Mutants of a minibinder against a Polymerase beta nucleotidyltransferase domain-containing protein from Bacillota

Target sequence: MKERIFLNKLVNVDISLILKKLIPVLKSREKVVGAYLFGSILGQCRPDSDIDVGLLLAPGVTYSEKEVEKIQTDILEELPPFKNHPFDLVILNNSSAIFAYRVISQGRLIYASDHEAVTDFKEIVSRQRAENYPRYRRALEAICKGVQE
Starting binder sequence: NRFARQLKKLLKQLIPEDDLDEMIAIERQIADLVMSHFGDDPDVQKYSAEWAEEIAKRNPDGGMTAMYHLGKRALELLQAEQAAERAANQ

Computed backbone of the complex, before any changes:
Amino acid sequence: MKERIFLNKLVNVDISLILKKLIPVLKSREKVVGAYLFGSILGQCRPDSDIDVGLLLAPGVTYSEKEVEKIQTDILEELPPFKNHPFDLVILNNSSAIFAYRVISQGRLIYASDHEAVTDFKEIVSRQRAENYPRYRRALEAICKGVQE
Amino acid sequence: NRFARQLKKLLKQLIPEDDLDEMIAIERQIADLVMSHFGDDPDVQKYSAEWAEEIAKRNPDGGMTAMYHLGKRALELLQAEQAAERAANQ
Repeated sequence: MKERIFLNKLVNVDISLILKKLIPVLKSREKVVGAYLFGSILGQCRPDSDIDVGLLLAPGVTYSEKEVEKIQTDILEELPPFKNHPFDLVILNNSSAIFAYRVISQGRLIYASDHEAVTDFKEIVSRQRAENYPRYRRALEAICKGVQE
Repeated sequence: NRFARQLKKLLKQLIPEDDLDEMIAIERQIADLVMSHFGDDPDVQKYSAEWAEEIAKRNPDGGMTAMYHLGKRALELLQAEQAAERAANQ
């Protein structure tokens, strides 16, 4: 009975405690210029929900997939699960514009060492989303017109 | 044609949707529908798998590309099916 109730019960996690663990790790890395918390951890969530973190890396460089993976792995090695909530890192610079837009619009900016870079990224992502979304809609409209019932 | 009606209904729901979670939910329904009707087609299998992989990687832009290819292939297969039905009725 209690196991079933516990498995179905949602919890709230103290964000300030998460930040006490997370921010020092981010500050030690010059390439990390901003970070957002997003996803279920911001509200009621499962007791084992991921702590989703979006990282903004310094601008002016294109990061390869191997560089991104290395940065993620190095940071995660310093971030053991917090009260059974594992950390999950996403590098926003290499993320799709639509996903990055969701993170910056619905997430919480928790760290910024370069505020201009953060602001510039928001503008870039917002512009790219505004271009990509109508293109998708037009493509789907063409398919829809072709479907004869 | 039940498949055609269901596909068109889902496309009409997807087109105006601008909430990412709802977009993905509708895309999943489209992928499931196309797989249930045309799942033996190698391109349908490929694009459905690519869509699922891109969504799992948190790359909805890549998911949109895969969904477009899946929808386009489904339309091609539907049109071929309907043409074969017309020919059989002559």

Both the structures and the outcomes below are computed: each label comes from an interface score given by a structure prediction model, not from an assay, and whether any of these designs really binds is unknown.

1. The first mutant carries the substitution D61E, near the start of the binder's helix 4. It scores far above the starting design and becomes the best design so far. In the starting design, D61 packs against S96 and I98 of the target, and its side chain hydrogen-bonds to N132 and to the backbone of I98. E61 keeps the packing but exchanges N132 for S96, and it now bonds to the backbone of both A97 and I98. Glutamate has the same charge as aspartate on a longer side chain, and that extra reach probably lets it engage the S96–I98 stretch more fully. The gain comes even though binder residue E17 loses a backbone hydrogen bond to Y133 and M23 loses its packing on Y136.

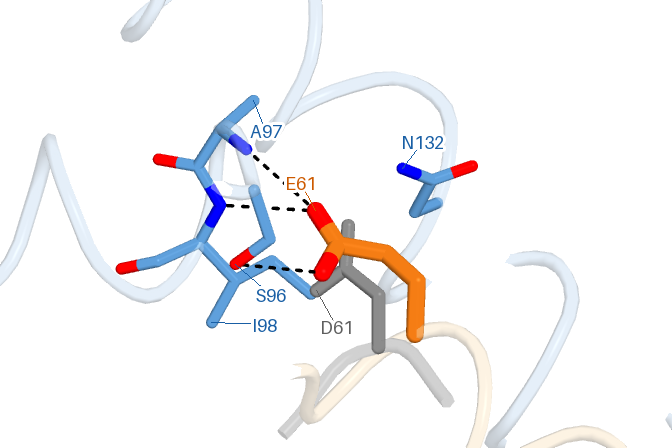
Close-up of D61E, with the old side chain in gray, the new one in orange and target residues S96, A97, I98 and N132 in blue. Each close-up shows one of several predicted models, with close polar atoms joined by dashes; the text counts only contacts that most of the models share.

2. The next mutant tests P60L, one position earlier on helix 4. The predicted effect is strongly negative, and P60 is retained. The proline packs on I98 and F99 of the target, and the leucine still does; its backbone even gains a hydrogen bond to S96. The visible losses lie elsewhere in the binder: L20 no longer packs on I98, and R58 gives up both its salt bridge with D52 and its packing on F99. Leucine is more flexible than proline, which may unsettle this end of the helix, but the direct contacts at position 60 do not explain so large a drop.

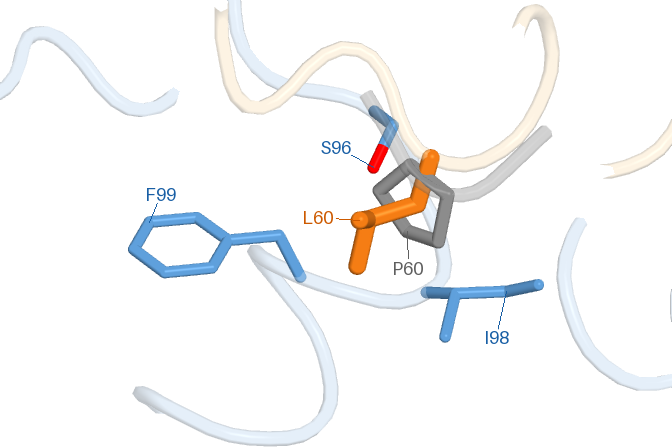
Close-up of P60L, with target residues S96, I98 and F99.

3. M64V alters helix 4 one turn further along. This mutant scores far below the best design so far and is set aside. M64 lies across I98, Y133 and Y136 of the target, whereas V64 reaches only Y136. E61 also loses its hydrogen bond to S96. Valine is shorter than methionine, so the likely reason is that it cannot span the same apolar patch.

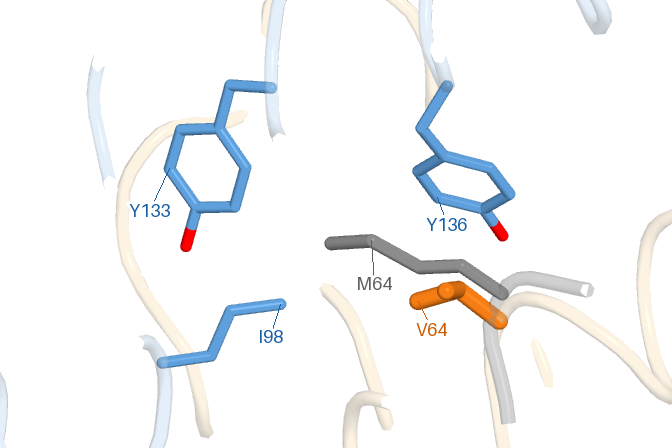
Close-up of M64V, with target residues I98, Y133 and Y136.

4. Here two substitutions on helix 4 are made together, E61S and G71Q. The modelled interface deteriorates sharply, and neither is kept. E61 had bonded to S96 and to the backbone of A97 and I98; S61 makes only marginal contact with S96, I98 and N132. At position 71, where glycine hardly meets the target, glutamine packs on I143. Binder residue K8 loses its bond to the backbone of C144. Serine is short and uncharged, so it probably cannot replace the glutamate, although the pairing leaves the share of G71Q unknown.

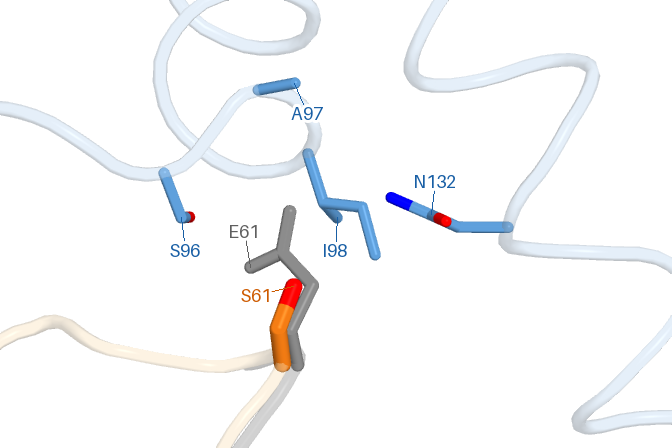
Close-up of E61S, with target residues S96, A97, I98 and N132.

5. This mutant combines L20V on helix 2 with L75F towards the far end of helix 4. It is predicted to bind more weakly than the best design so far, which stands. V20 still packs on I98 and R102 of the target, as L20 does. F75 keeps G146 and V147 but loses I143, and L7 on helix 1 comes away from V147, while M23 regains Y136. One possible reading is that the bulkier phenylalanine fits less well among these small and medium-sized target residues. The smaller valine could also contribute, and the two effects cannot be separated.

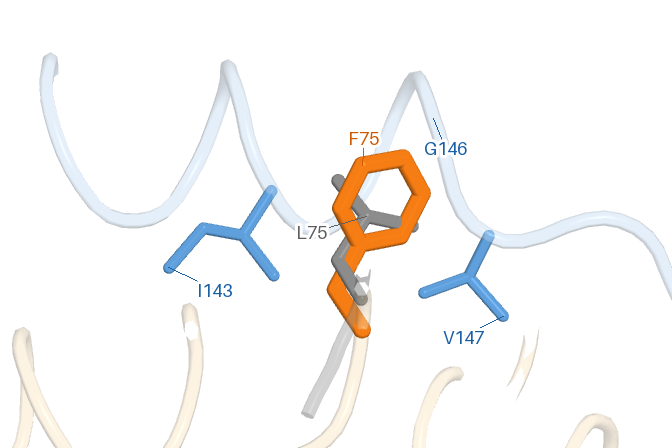
Close-up of L75F, with target residues I143, G146 and V147.

6. Two lysines are introduced: R58K in the loop before helix 4, and M67K on the helix itself. Together they are predicted to be very harmful, and the best design so far is unchanged. R58 forms salt bridges with D52 and D88 of the target and packs on F99; M67 packs on Y136. In the mutant, the model places neither lysine reliably, so no new contacts can be read. Since lysine preserves the positive charge at position 58, loss of charge there is not the explanation. Putting a charge where methionine met an aromatic ring at position 67 may be part of it, but this pair does not isolate either change.

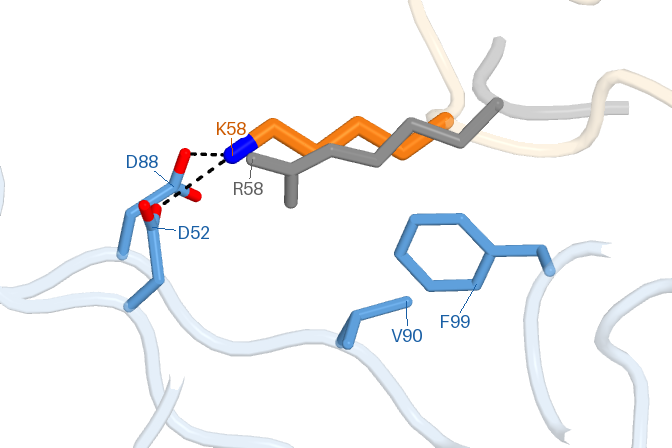
Close-up of R58K, with target residues D52, D88, V90 and F99.

7. P60F and M64Q are substituted together on helix 4. This mutant scores above the best design so far and replaces it. F60 packs on I98 and F99, the same target residues that P60 met. Q64 gives up I98 and Y133 but keeps Y136 and adds a hydrogen bond to N132. M23 packs on Y136 once more, while R58 loses its salt bridges with D52 and D88. A plausible account is that a broad aromatic ring suits the apolar pair I98 and F99 while a polar side chain suits N132. How the benefit divides between the two substitutions is not shown.

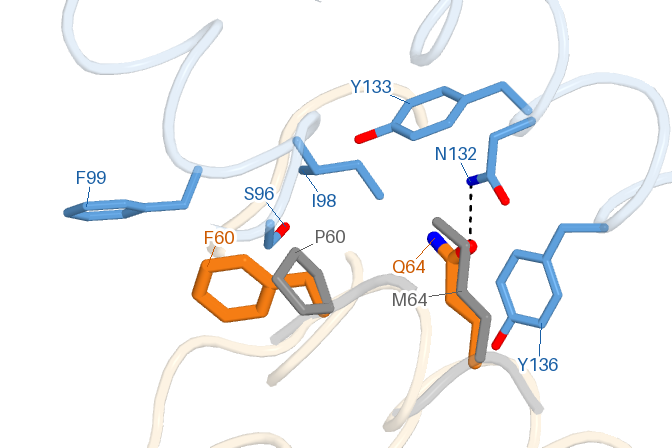
Close-up of P60F and M64Q, with target residues S96, I98, F99, N132, Y133 and Y136.

8. The following mutant carries K12R on helix 1 and E61V on helix 4. Its score falls far below that of the best design so far, so both changes are dropped. R12 only grazes C144 and E149, where K12 had packed on C144. V61 loses every contact that E61 made with S96, A97 and I98, and lies only loosely near Q128 and N132. L20 also leaves I98 and R102, so the disturbance extends beyond the altered positions. Valine has neither charge nor hydrogen-bonding groups in its side chain, which probably counts against it at position 61, though K12R may add to the loss.

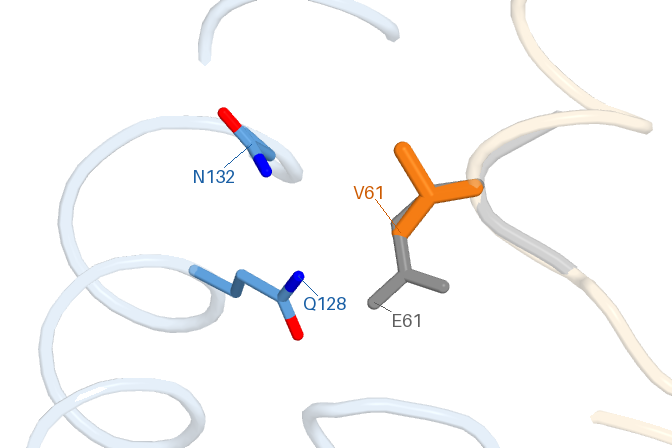
Close-up of E61V, with the old binder laid onto the new pose and target residues Q128 and N132 drawn.

9. R5W, near the start of helix 1, is paired with Y68L in the middle of helix 4. The pair is predicted to be helpful, and this mutant becomes the best design so far. R5 had only a slight contact with E149 of the target; W5 packs on it. Y68 packs on A139 and I143, while L68 shifts to Y136, A139 and L140. K72 gains packing on I143 as L75 loses it. The compact, apolar leucine may settle more easily among these largely apolar target residues, but the contribution of the tryptophan is not separated from it.

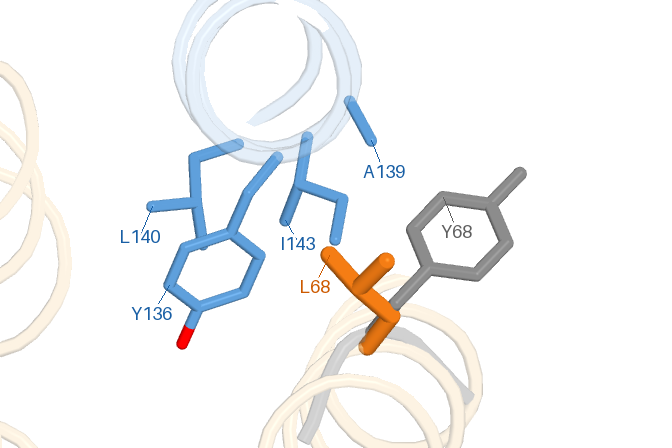
Close-up of Y68L, with target residues Y136, A139, L140 and I143.

10. L7I on helix 1 and Q82K near the end of helix 4 are tested together. The score is essentially unchanged, and the best design so far is kept. I7 packs on V147 of the target just as L7 does. K82 retains the side-chain bond to the backbone of Q148 and adds one to the backbone of E149, while K8 loses its bond to the backbone of C144. Both replacements are close in size to the originals and can make similar contacts, which probably accounts for the neutral result.

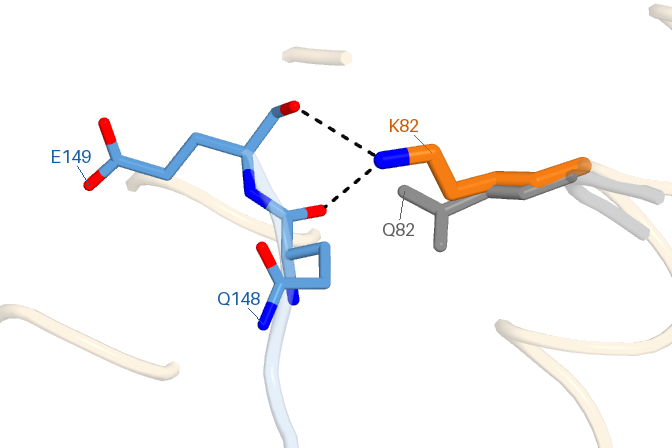
Close-up of Q82K, with target residues Q148 and E149.

11. L11Q places a polar side chain on the target-facing side of helix 1. It makes no appreciable difference to the score, and L11 stays. L11 packs on I143 and C144; Q11 keeps only C144. Around it, L75 takes up packing on I143, while L7 loses V147. An apolar side chain therefore does not seem essential at position 11, perhaps because neighbouring residues can cover part of the same surface.

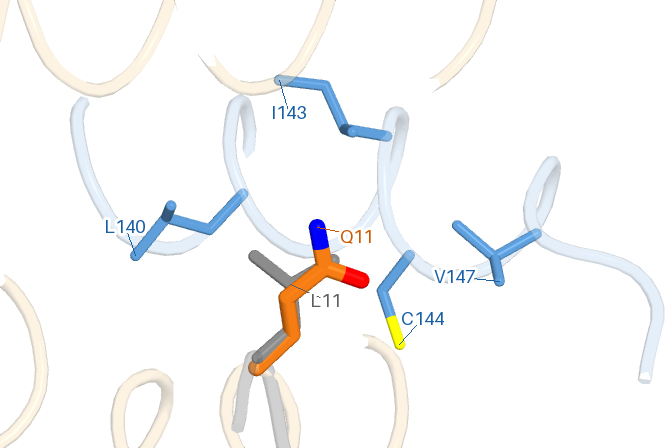
Close-up of L11Q, with target residues L140, I143, C144 and V147.

12. E61M and G71Q are combined on helix 4. The predicted effect is negative and large, and the best design so far remains in place. M61 loses S96, A97 and I98 and packs on N132 instead. Q71 packs on I143, and Q64 loses its hydrogen bond to N132. Several contacts appear elsewhere, including D21 packing on R102, without rescuing the score. Methionine is a long side chain but has no charge, so length alone is probably not enough at position 61. G71Q again accompanies the change and could share the blame.

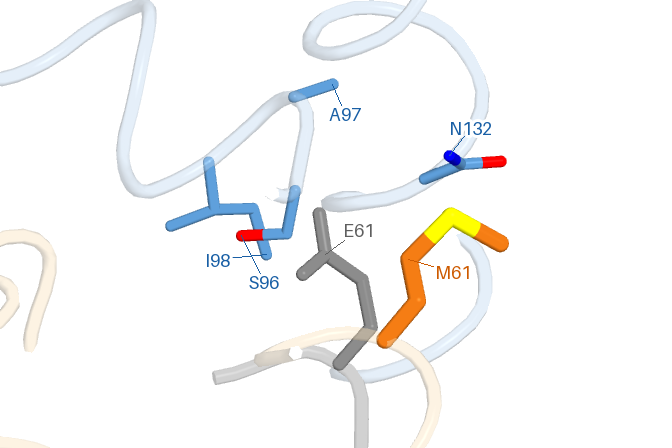
Close-up of E61M, with target residues S96, A97, I98 and N132.

13. K12L removes a positive charge from helix 1. This mutant scores level with the best design so far and does not displace it. Lysine and leucine both pack on C144 of the target, and no other contact changes. The likely reason is that K12 contributes through the apolar part of its side chain, so its charge matters little here.

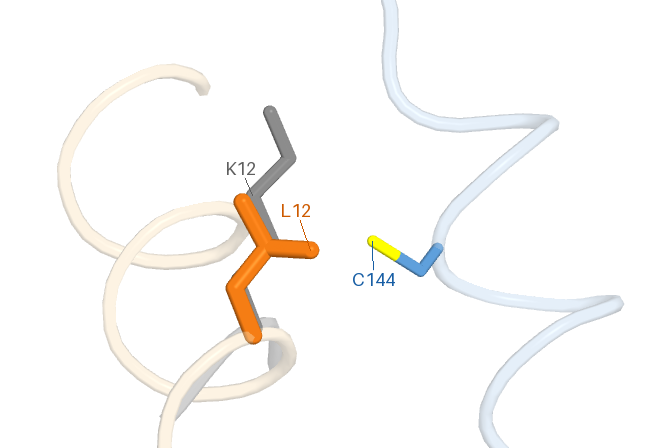
Close-up of K12L, with target residue C144.

14. R58H changes the loop before helix 4. The substitution is predicted to be harmless but brings no gain, so R58 is carried on. In the current design, R58 no longer has its salt bridges and simply packs on F99 of the target, and H58 does the same. Histidine's flat ring can plausibly stand in for arginine against an aromatic residue.

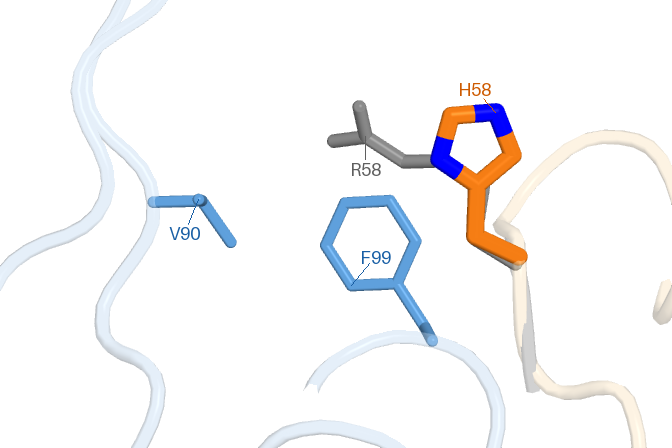
Close-up of R58H, with target residues V90 and F99.

15. Here K8A on helix 1 is joined by D21T on helix 2. The modelled interface deteriorates, and neither substitution is retained. K8 bonds to the backbone of C144 and V147 and packs on C144 and E149, whereas A8 only packs on Q148. At position 21, a salt bridge with R102 of the target becomes a hydrogen bond from threonine. Q82 also loses its bond to the backbone of Q148, although L78 gains packing on V147. Both substitutions remove a charge, and alanine is too short to replace lysine's reach; either could account for the loss.

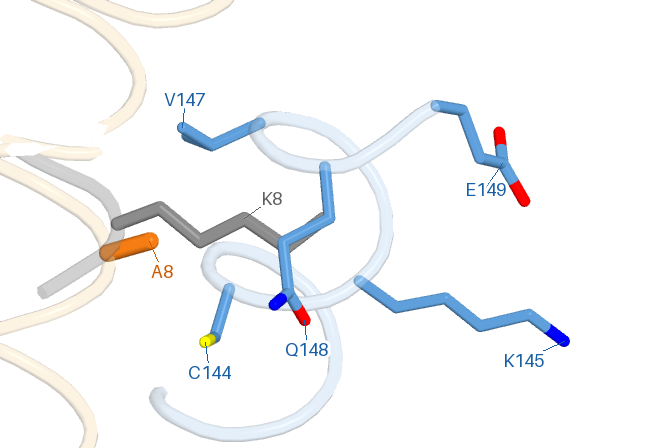
Close-up of K8A, with target residues C144, K145, V147, Q148 and E149.

16. D18V in the loop after helix 1 is paired with M23Y on helix 2. This mutant is predicted to bind more weakly, and the best design so far is unchanged. D18 has a backbone hydrogen bond to R129 and packs on Y133; V18 holds no steady contact with the target. Y23 keeps Y136 but loses Y133. The backbones of I15 and E17 give up their bonds to R137, while those of I15 and P16 gain bonds to Y133. Valine also removes a negative charge near R129, a possible cause, but M23Y may matter as much.

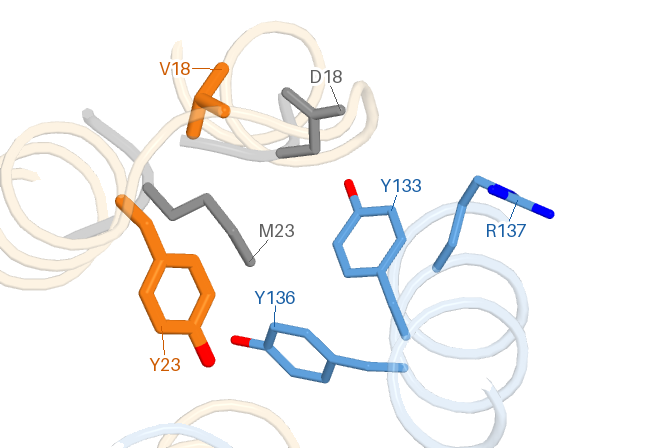
Close-up of D18V and M23Y, with target residues Y133, Y136 and R137.

17. E61D restores the original aspartate on helix 4, together with M67F one turn along. The mutant scores far below the best design so far, and E61 and M67 stay. D61 packs on S96 but makes none of the glutamate's hydrogen bonds to S96, A97 and I98. F67 packs on Y136 and L140, more than M67 manages, and R58 recovers a salt bridge with D88. Q64, however, loses N132. Aspartate keeps the charge but is shorter, which agrees with the first mutant; the part played by M67F remains open.

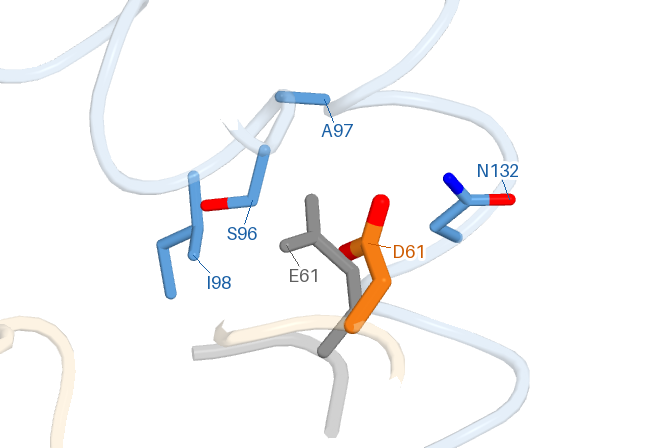
Close-up of E61D, with target residues S96, A97, I98 and N132.

18. R58G in the loop and K72R on helix 4 are introduced together. The result is predicted to be harmful, and both original residues are kept. G58 loses the packing on F99 and barely meets S96. R72 packs on I143 of the target as K72 does, and P16 gains a backbone hydrogen bond to R137. Glycine has no side chain with which to cover F99, so it is the likelier source of the loss, though K72R is not excluded.

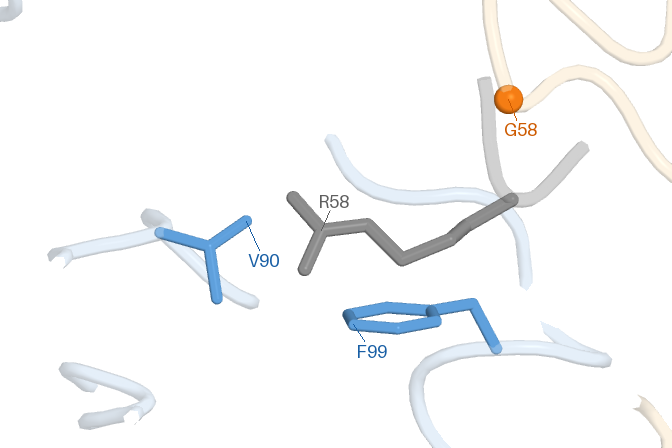
Close-up of R58G, with target residues V90 and F99.

19. N1S at the binder's first residue is combined with Q64M, which returns methionine to helix 4. This mutant scores below the best design so far, which therefore stands. S1 makes the same faint contact with E149 as N1. M64 recovers I98 and Y133 and keeps Y136, but the hydrogen bond to N132 is gone, and D18 loses its packing on Y133. Methionine cannot supply the polar partner that glutamine offers N132, which may outweigh the added apolar contact.

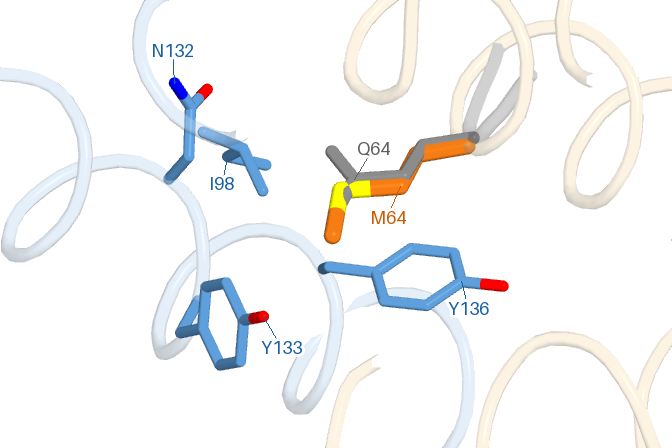
Close-up of Q64M, with target residues I98, N132, Y133 and Y136.

The overall best is the mutant from paragraph 9, which carries R5W, P60F, D61E, M64Q and Y68L and scores far above the starting design.

Final binder sequence: NRFAWQLKKLLKQLIPEDDLDEMIAIERQIADLVMSHFGDDPDVQKYSAEWAEEIAKRNFEGGQTAMLHLGKRALELLQAEQAAERAANQ

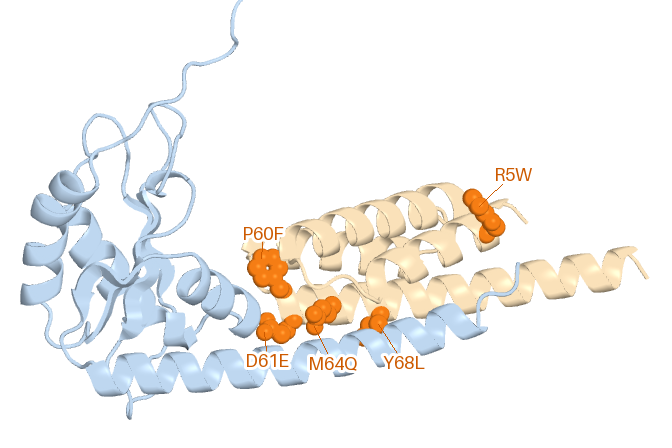
The whole final complex, with the target in pale blue, the binder in pale orange and the side chains that differ from the start as orange spheres.

What the predictions favor against this target is, first, a glutamate at binder position 61, facing S96, A97 and I98. Aspartate is too short, and serine, valine and methionine also fare badly there. The change from aspartate to glutamate is tested alone; the other losses come in pairs, but all agree that both charge and reach are wanted.

Next to it, position 60 should cover I98 and F99. Phenylalanine does so in a successful pair and proline is workable, but leucine is clearly disfavored, so being apolar is not sufficient. Position 64 needs a side chain long enough to reach Y136. Glutamine, which also bonds to N132, appears in the best design; methionine is serviceable, and valine is too short. In the loop, position 58 should keep a side chain that packs on F99: arginine and histidine score alike, while glycine and lysine appear only in losing pairs.

Further along helix 4, a leucine at position 68 suits the surface formed by Y136, A139 and L140, although its benefit is not separated from that of W5. Leucine at position 75 is the safer choice over phenylalanine. On helix 1, positions 7, 11 and 12 tolerate change, so they are reasonable places to adjust other properties. K8 and D21, which meet the C144–V147 backbone and R102, are better left alone until they are tested separately, as are D18 and M23 near R129, Y133 and Y136.

The main things to avoid are shortening or neutralizing position 61, trimming position 64 and stripping the side chain from position 58. The effects of G71Q, M67K and M67F remain unresolved, because each was tried only alongside another change.